The starting design was an 85-residue helical minibinder that lay with its third helix against a lipoprotein from Bacteroidia, possibly a single domain of that protein. All structures and binding effects described here were computed, and none was measured.

Target sequence: MNKMIKNIIFLLLIFTISCGQNLDFEEILKNEKQFELKINPNENLSLDSSLATKINADSKIITNLKTWFKNNPDNWEISIASWATPDILLTSNDFRLLIFKDFVVVGFADKSGKQRQYTKGADKSEFNFLTDENE

Starting binder sequence: SKEEEEERLKKELLKMIEKQLDRAEYLMKEKGLEGNKRLNILYEELEATYEQVRKHPRVSKLDIKYSKIRADQIYKKIMLEIEAN

Backbone model:
């Protein structure tokens, strides 16, 4: 294979770098047993621990969240940014979900313990099950 | 192209953060707040956000949007802290 063909293959690889990825949230969440939910209705610049609600992994809320992830496994893009304060924050030991008006950020430790972060387009209203006081 | 749009948005974001850094520095000097520890930490966080975006060869549109939100939040914290002094 000559240098010209190698350069063409390299250019093709560059074009595929920005493709979305599939994430296996069943694997990502398998060891997370308890979550903390913080809701930021007043656009505060920081989220106080007094805002936290503790939620068990076997709750209806987390079951609904897992269903959402199961239905949305694709088009996650690599994220390099440090945290901003979201409208809704869900955290556990090795997992975080940040919800903004029209996108979400997930962060987690992969199998090797390395921190990973991804973004996906999603409307905040898709997560109303997190903020419904009767669920 | 997608890549050209992302590069344009990235450059716009970098310009915005540069203006935020310049304004913050100016006000801190005008009010004699250059020694304020909280302001220095916040200023360094804004610089780190700028460098993170600048150094990364490819930043998606959503990640640009996310970085903009972070930069704006840090900048608001800086302005509130200046106002309190």
């Amino acid at each position: 294979m000559n240098k010209m063909i190698k350069n063409i293959i390299f250019l093709l690889l560059i074009f595929t770098i920005s493709c979305g990825q599939n994430l296996d949230f069943e694997e990502i969440l398998k060891n997370e047993k308890q979550f903390e939910l913080k809701i930021n209705p007043n656009e505060n610049l920081s989220l106080d621990s007094s805002l936290a609600t503790k939620i068990n992994a076997d709750s209806k809320i987390i079951t609904n969240l897992k269903t959402w992830f199961k239905n949305n496994p694709d088009n996650w893009e690599i994220s390099i940014a440090s945290w901003a304060t979201p409208d809704i924050l869900l955290t556990s030991n090795d997992f975080r979900l940040l919800i903004f008006k029209d996108f979400v950020v997930v962060g987690f430790a992969d199998k090797s313990g390395k921190q990973r972060q991804y973004t996906k387009g999603a409307d905040k209203s898709e997560f109303n099950f997190l903020t419904d006081e009767n669920e | 192209s997608k890549e050209e749009e992302e590069e344009r948005l990235k450059k716009e974001l970098l310009k915005m953060i540069e203006k935020q850094l310049d304004r913050a520095e100016y006000l801190m000097k005008e009010k004699g707040l250059e020694g304020n520890k909280r302001l220095n930490i916040l200023y360094e966080e804004l610089e780190a956000t700028y460098e993170q975006v600048r150094k990364h060869p490819r930043v998606s549109k959503l990640d640009i949007k996310y970085s903009k939100i972070r930069a704006d939040q840090i900048y608001k914290k800086i302005m509130l802290e200046i106002e309190a002094n």

Binder D63 and R70 hydrogen-bonded to the target loop running from S79 to T85. Binder L62, K65, Y66 and I69 gathered around target F103, with K65 also forming a salt bridge to target D102. Further along the helix, Q73 hydrogen-bonded to the backbone of target T85 and joined K76 and K77 against target L45. Outside this helix, binder H56 touched target I80, and binder K2 paired with target E77. Every mutation below was made in the binder, on the best design so far, called the working design.

Following K65R, S67A and Q73L, the target was predicted to be bound far worse than by the working design. In helix 3, K65 had paired with target D102, S67 had grazed target A81, and Q73 had bonded to the target backbone in a way that a leucine side chain cannot. The variant had no reliable pose, so the loss could not be traced to any one mutation.

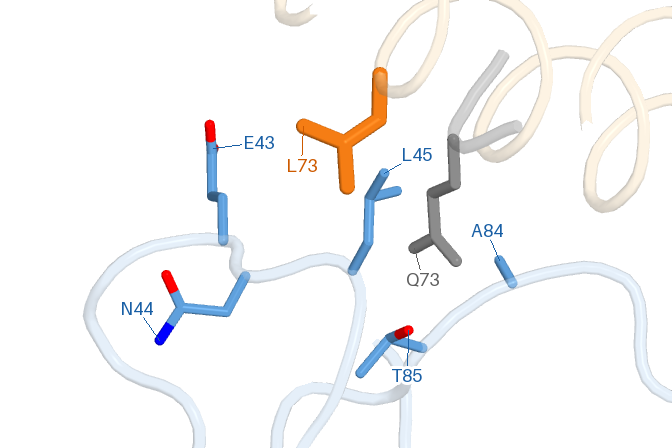
Q73L near target L45, A84 and T85, with the old side chain in gray, the new one in orange and target residues in blue. Each close-up shows one of several predicted models, with close polar atoms joined by dashes; the text goes by what most predictions agree on, which may be fewer bonds.

The Y66L variant was predicted to engage the target more strongly than the working design did. The tyrosine, central in helix 3, had touched target A81, W83, A84, F100, F103 and V105 and hydrogen-bonded to the A84 backbone. Leucine kept A81, A84 and both phenylalanines, while binder D63 gained packing against target A81. The smaller nonpolar side chain may have let the helix settle more comfortably on this hydrophobic patch. Y66L was carried into the working design.

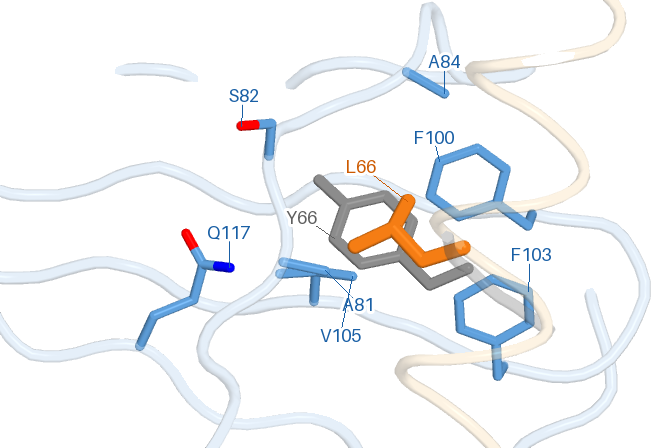
Y66L among target A81, A84, F100, F103 and V105.

When K65Y, Q73M and L80V were introduced, the modelled complex was much weaker. These helix 3 mutations removed the charge that paired with target D102, took away the amide facing target T85, and shortened a leucine that only brushed target L45. Losing both polar interactions was a plausible cause, but no trustworthy pose was available to check it.

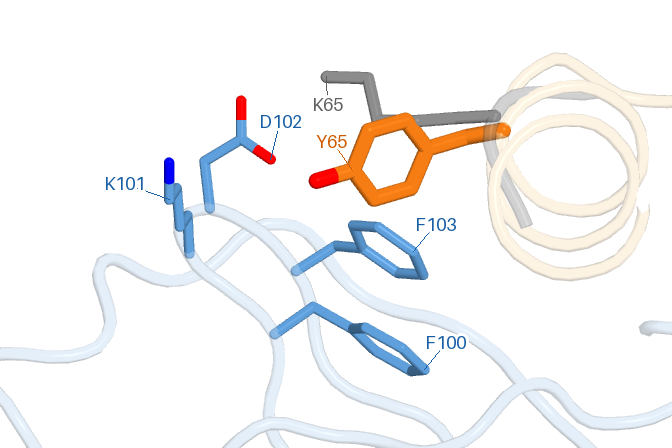
K65Y near target F100, D102 and F103, with the variant laid onto the earlier design's pose.

For L62N, the computed effect on binding was about flat. At the start of helix 3, leucine had rested on target F103, T119 and K120. Asparagine kept F103 and T119, and binder L66 picked up target W83. The position apparently did not need a hydrophobic side chain, and the working design stayed as it was.

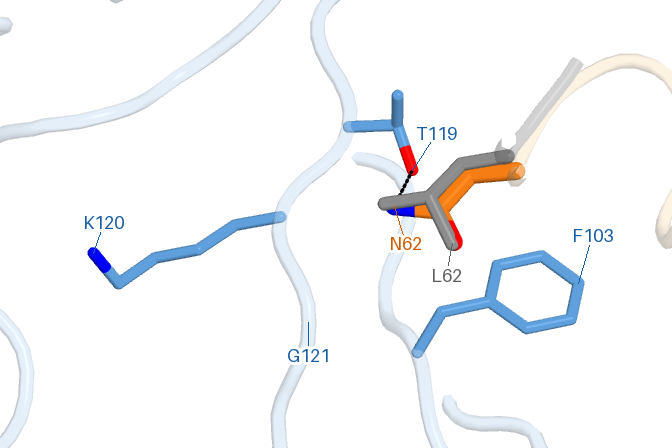
L62N beside target F103, T119 and K120.

With S60Y, K65M and Q73R, the target was expected to be bound far worse. Y60, in the loop before helix 3, reached target C19 and E77, where serine had made only glancing contact. M65 stayed on target F103 but could not pair with D102. R73 kept the bond to the target T85 backbone and found a salt bridge to target E43, but stopped packing on L45 and T85. Binder L66 gained target W83, while binder K76 left L45 and R70 left A84. The new contacts seemingly did not make up for the lost ones.

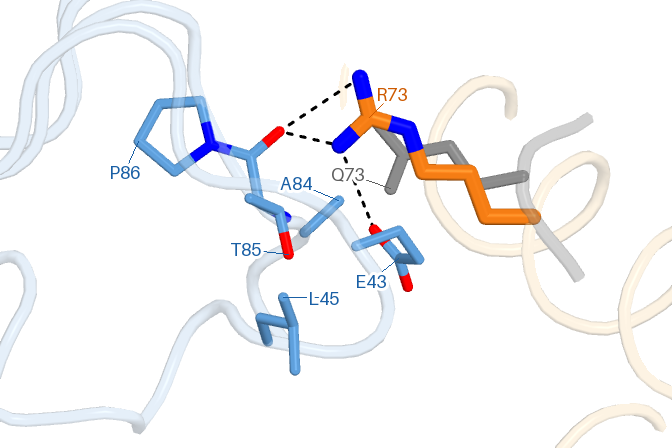
Q73R near target E43, L45 and T85.

The L66I variant engaged the target less strongly in the prediction. Isoleucine kept target A81 and F103 and reached V105, but lost A84 and F100. Since the two side chains are equal in size and similarly nonpolar, shape was the likely cause: branching next to the backbone may have suited this patch less well.

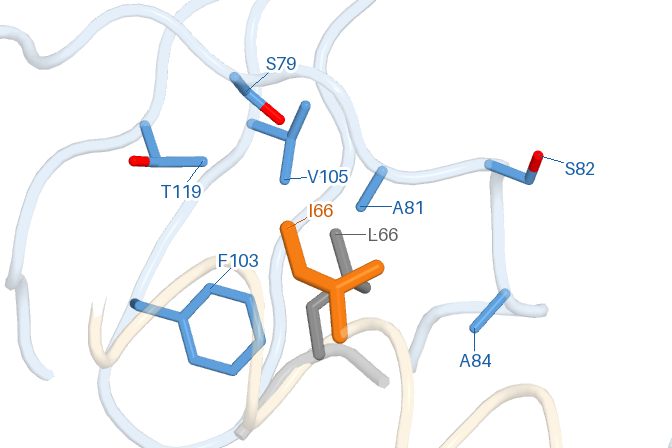
L66I among target A81, A84, F103 and V105.

Introducing K2V left the modelled complex about as tight as before. Valine, at the start of helix 1, gave up the salt bridge to target E77 and made no lasting contact of its own, while binder L66 gained target W83. A peripheral charge pair often contributes little because water competes for both partners, which may have applied here.

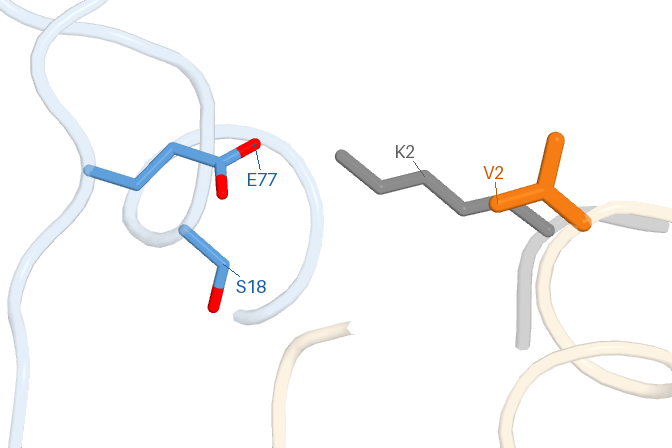
K2V near target S18 and E77.

The computed outcome of Q52E, L66Y and S67A was negative for binding. In helix 2, Q52 had packed on target I80 and A81 and hydrogen-bonded to I80 and S82, whereas glutamate kept only the bonds to S82. A67 grazed target A81 much as serine had. The restored tyrosine reached target W83, L98 and V105 and bonded to the A84 backbone, but binder D63 lost its packing on A81. The result agreed with the earlier preference for leucine despite tyrosine's wider reach, although the other mutations could have contributed.

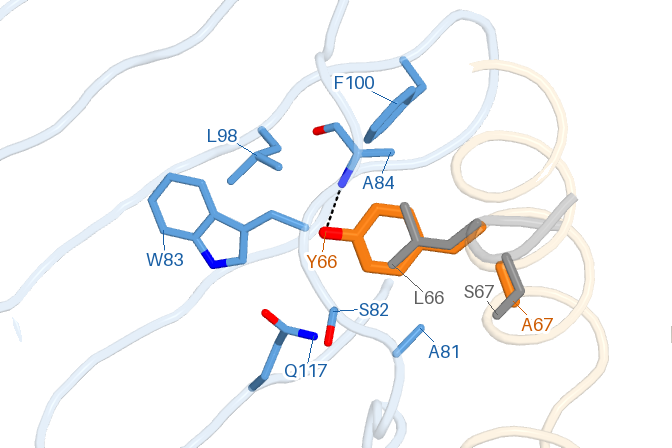
L66Y and S67A near target A81, W83, A84, L98 and F100.

Following E3D, the target was predicted to be bound about as well as by the working design. Neither acidic side chain at this helix 1 position held a steady contact with the target, so shortening it had little to disturb.

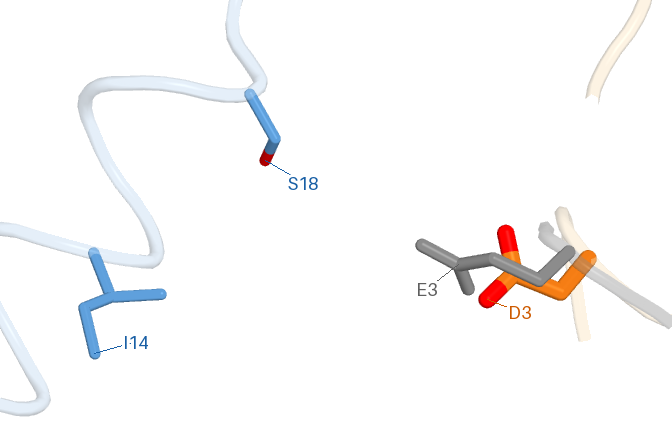
E3D with target I14 and S18.

The Q73I variant was modelled as engaging the target less strongly. Isoleucine still packed on target L45 and T85, but the hydrogen bond to the T85 backbone was gone. This lone mutation suggested that the glutamine amide offered something nonpolar packing could not replace. The arginine tried earlier had kept that bond in a much poorer variant, so the bond alone was no guarantee.

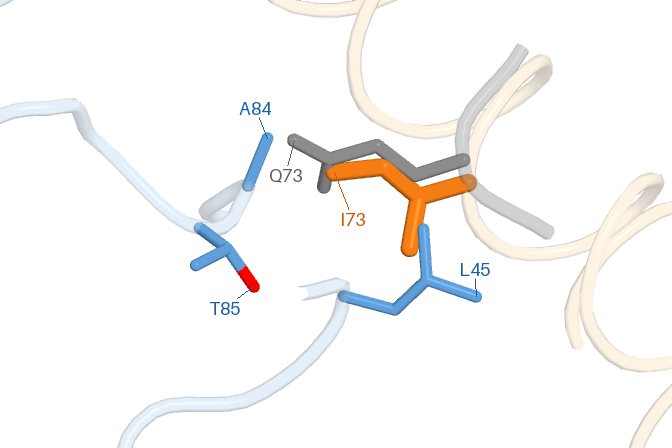
Q73I beside target L45, A84 and T85.

When K2R, E44R and R54K were introduced, the predicted complex was essentially no different. Arginine preserved the salt bridge to target E77. Binder positions 44 and 54, in helix 2, had no persistent contact with the target before or after, which probably explained why even a charge reversal was tolerated.

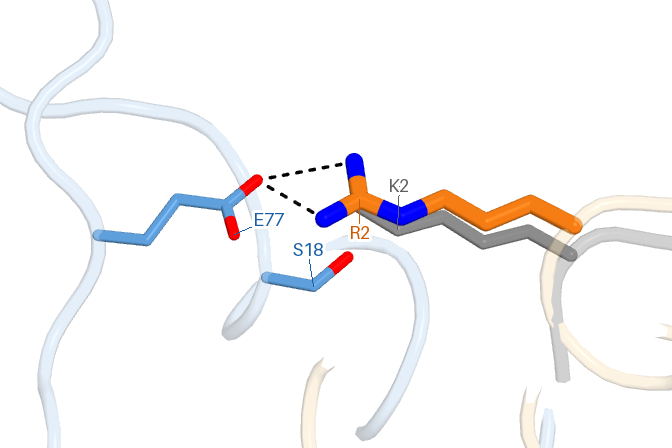
K2R near target S18 and E77.

For L62P, Q73M and K77E, the computed outcome was strongly negative for binding. Proline kept target F103 and T119 but lost K120. M73 only skimmed target E43 and T85, with no backbone bond, and the glutamate at binder position 77 came away from target L45. Binder V59 gained target I80 and binder K76 paired with target E43, but binder Q52 lost its hold on target A81 and S82. These scattered changes suggested that the binder had shifted, with no single mutation identifiable as the cause.

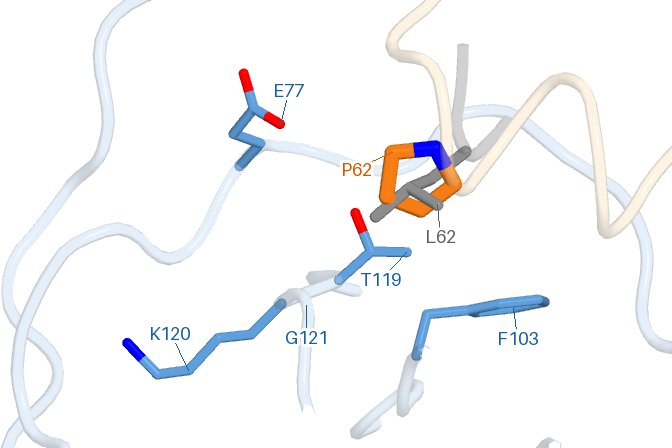
L62P beside target F103, T119 and K120.

After H56F, Q73W and K77M, predicted binding was far worse than for the working design. H56, in the loop after helix 2, had lain against target I80, while Q73 and K77 had shared target L45. Tryptophan may have been too bulky to fit beside target T85, but the placement of this variant was too uncertain to tell.

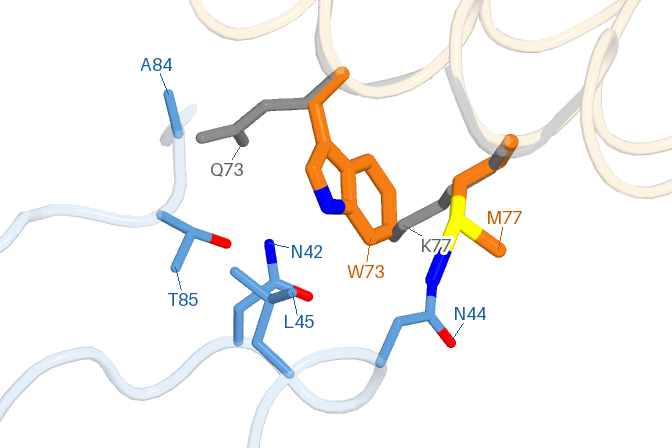
Q73W and K77M near target N44, L45, A84 and T85.

The K76V variant was expected to engage the target about as strongly as the working design did. Late in helix 3, valine packed on target L45 just as lysine had. The contact therefore seemed to rely on the hydrocarbon part of the side chain rather than its charge.

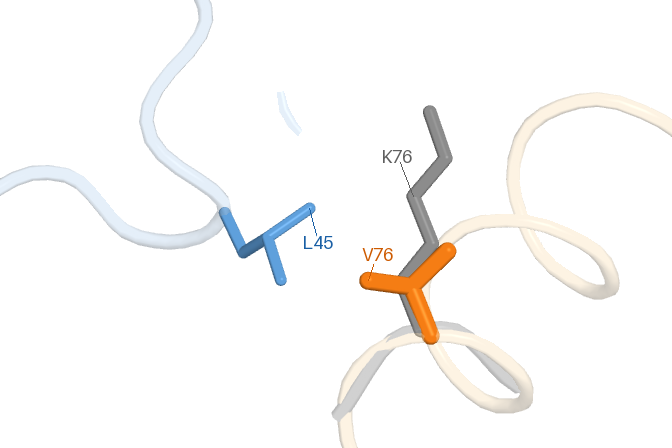
K76V beside target L45.

With K2A introduced, the modelled complex was about as tight as before. Alanine lost the salt bridge to target E77 and put nothing in its place. Together with the valine and arginine results, this indicated that the pair was dispensable.

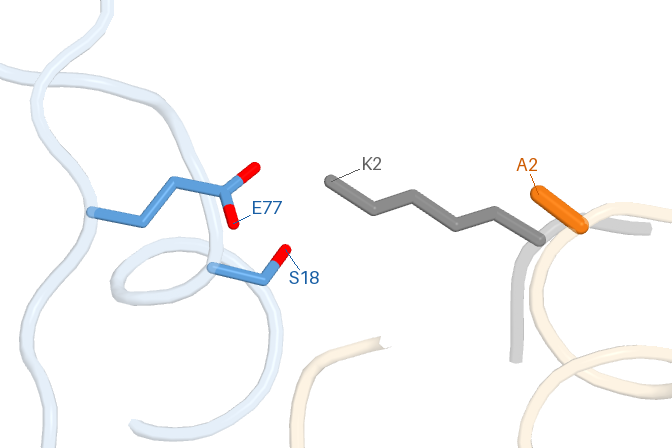
K2A near target S18 and E77.

The computed effect of S60G, D63E and I69F was negative for binding. Glycine lost serine's faint contacts, and E63 reproduced the aspartate's interactions with target S79, I80 and A81. F69 stayed on target F100 and F103 but lost A84, which binder Q73 now touched, and binder Q52 lost a hydrogen bond to target S82. The larger side chains or the more flexible loop may have altered the fit, but their effects could not be separated.

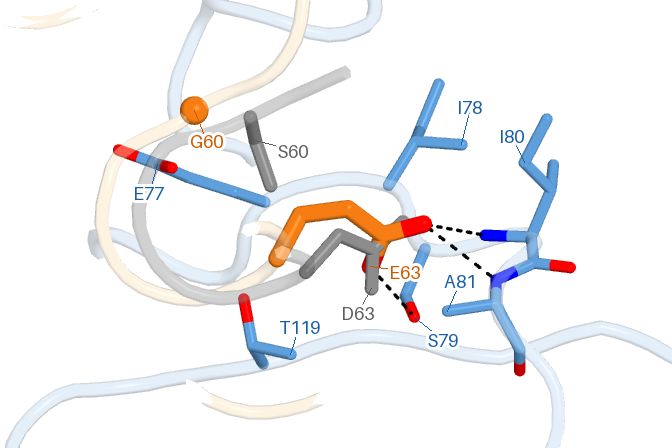
D63E and S60G near target E77, S79, I80 and A81.

Following D63E, K76E and K77A, the target was predicted to be bound far worse. E63 kept its hydrogen bonds to the target loop but no longer packed on A81. E76 still lay against target L45, whereas A77 hardly reached it. Binder K2 lost its salt bridge, and binder Q52 again lost a bond to target S82. The extra length at position 63 and the thinner cover on L45 were both possible causes, though these modest changes did not fully explain so large a drop.

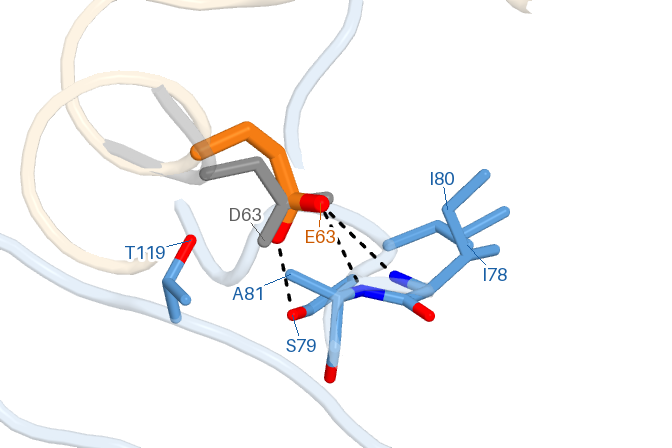
D63E beside target S79, I80 and A81.

The variant with Q52E, S60I and L62N was predicted to engage the target more strongly than the working design did. E52 gave up target I80 but packed on A81 and S82 and kept the hydrogen bonds to S82. I60 packed against target E77, which serine had only brushed. N62 lost target K120 but stayed on F103 and T119 and now hydrogen-bonded to T119, while binder L66 gained target W83. L62N alone had been neutral, Q52E had appeared in a weaker variant, and S60I was never tried alone, so the gain could be assigned only to the combination. All three were carried forward.

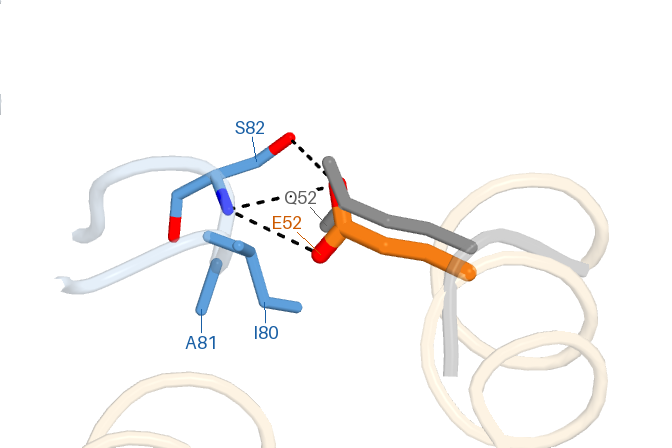
Q52E beside target I80, A81 and S82.

This variant was the best overall, differing from the start by Q52E, S60I, L62N and Y66L. It was predicted to bind far better than the starting design, with a confidently modelled interface in which binder R58 also bonded to the backbone of target T16.

Final binder sequence: SKEEEEERLKKELLKMIEKQLDRAEYLMKEKGLEGNKRLNILYEELEATYEEVRKHPRVIKNDIKLSKIRADQIYKKIMLEIEAN

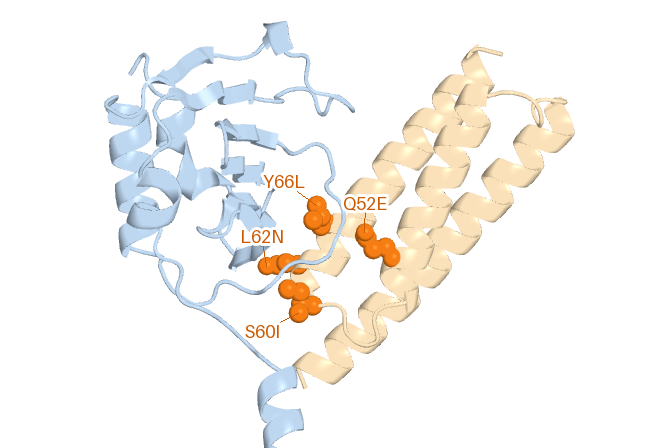
The whole final complex, with the target in pale blue, the binder in pale orange and the side chains that differ from the start as orange spheres.

The predictions favored a binder that covered the hydrophobic patch at target A81, A84, F100 and F103 while hydrogen-bonding along the S79 to T85 loop. Lone mutations gave the clearest guidance: leucine at binder position 66, rather than tyrosine or isoleucine, and glutamine at 73, which both packed on target L45 and bonded to the T85 backbone. Every variant that replaced Q73 was predicted to bind worse. The case for keeping the short acid D63, the positive K65, the aliphatic I69 and the long K77 was less direct, since they were changed only in groups, and the loop contacts of R70 were never tested.

Around that core, the predictions favored E52, I60 and N62 together, with polar groups facing target S82 and T119 and a nonpolar side chain against target E77. Binder positions 2, 3, 44, 54 and 76 tolerated change without predicted gain. They argued against trading the backbone bond at position 73 for nonpolar packing, and against adding bulk at position 66 simply to touch more of the target.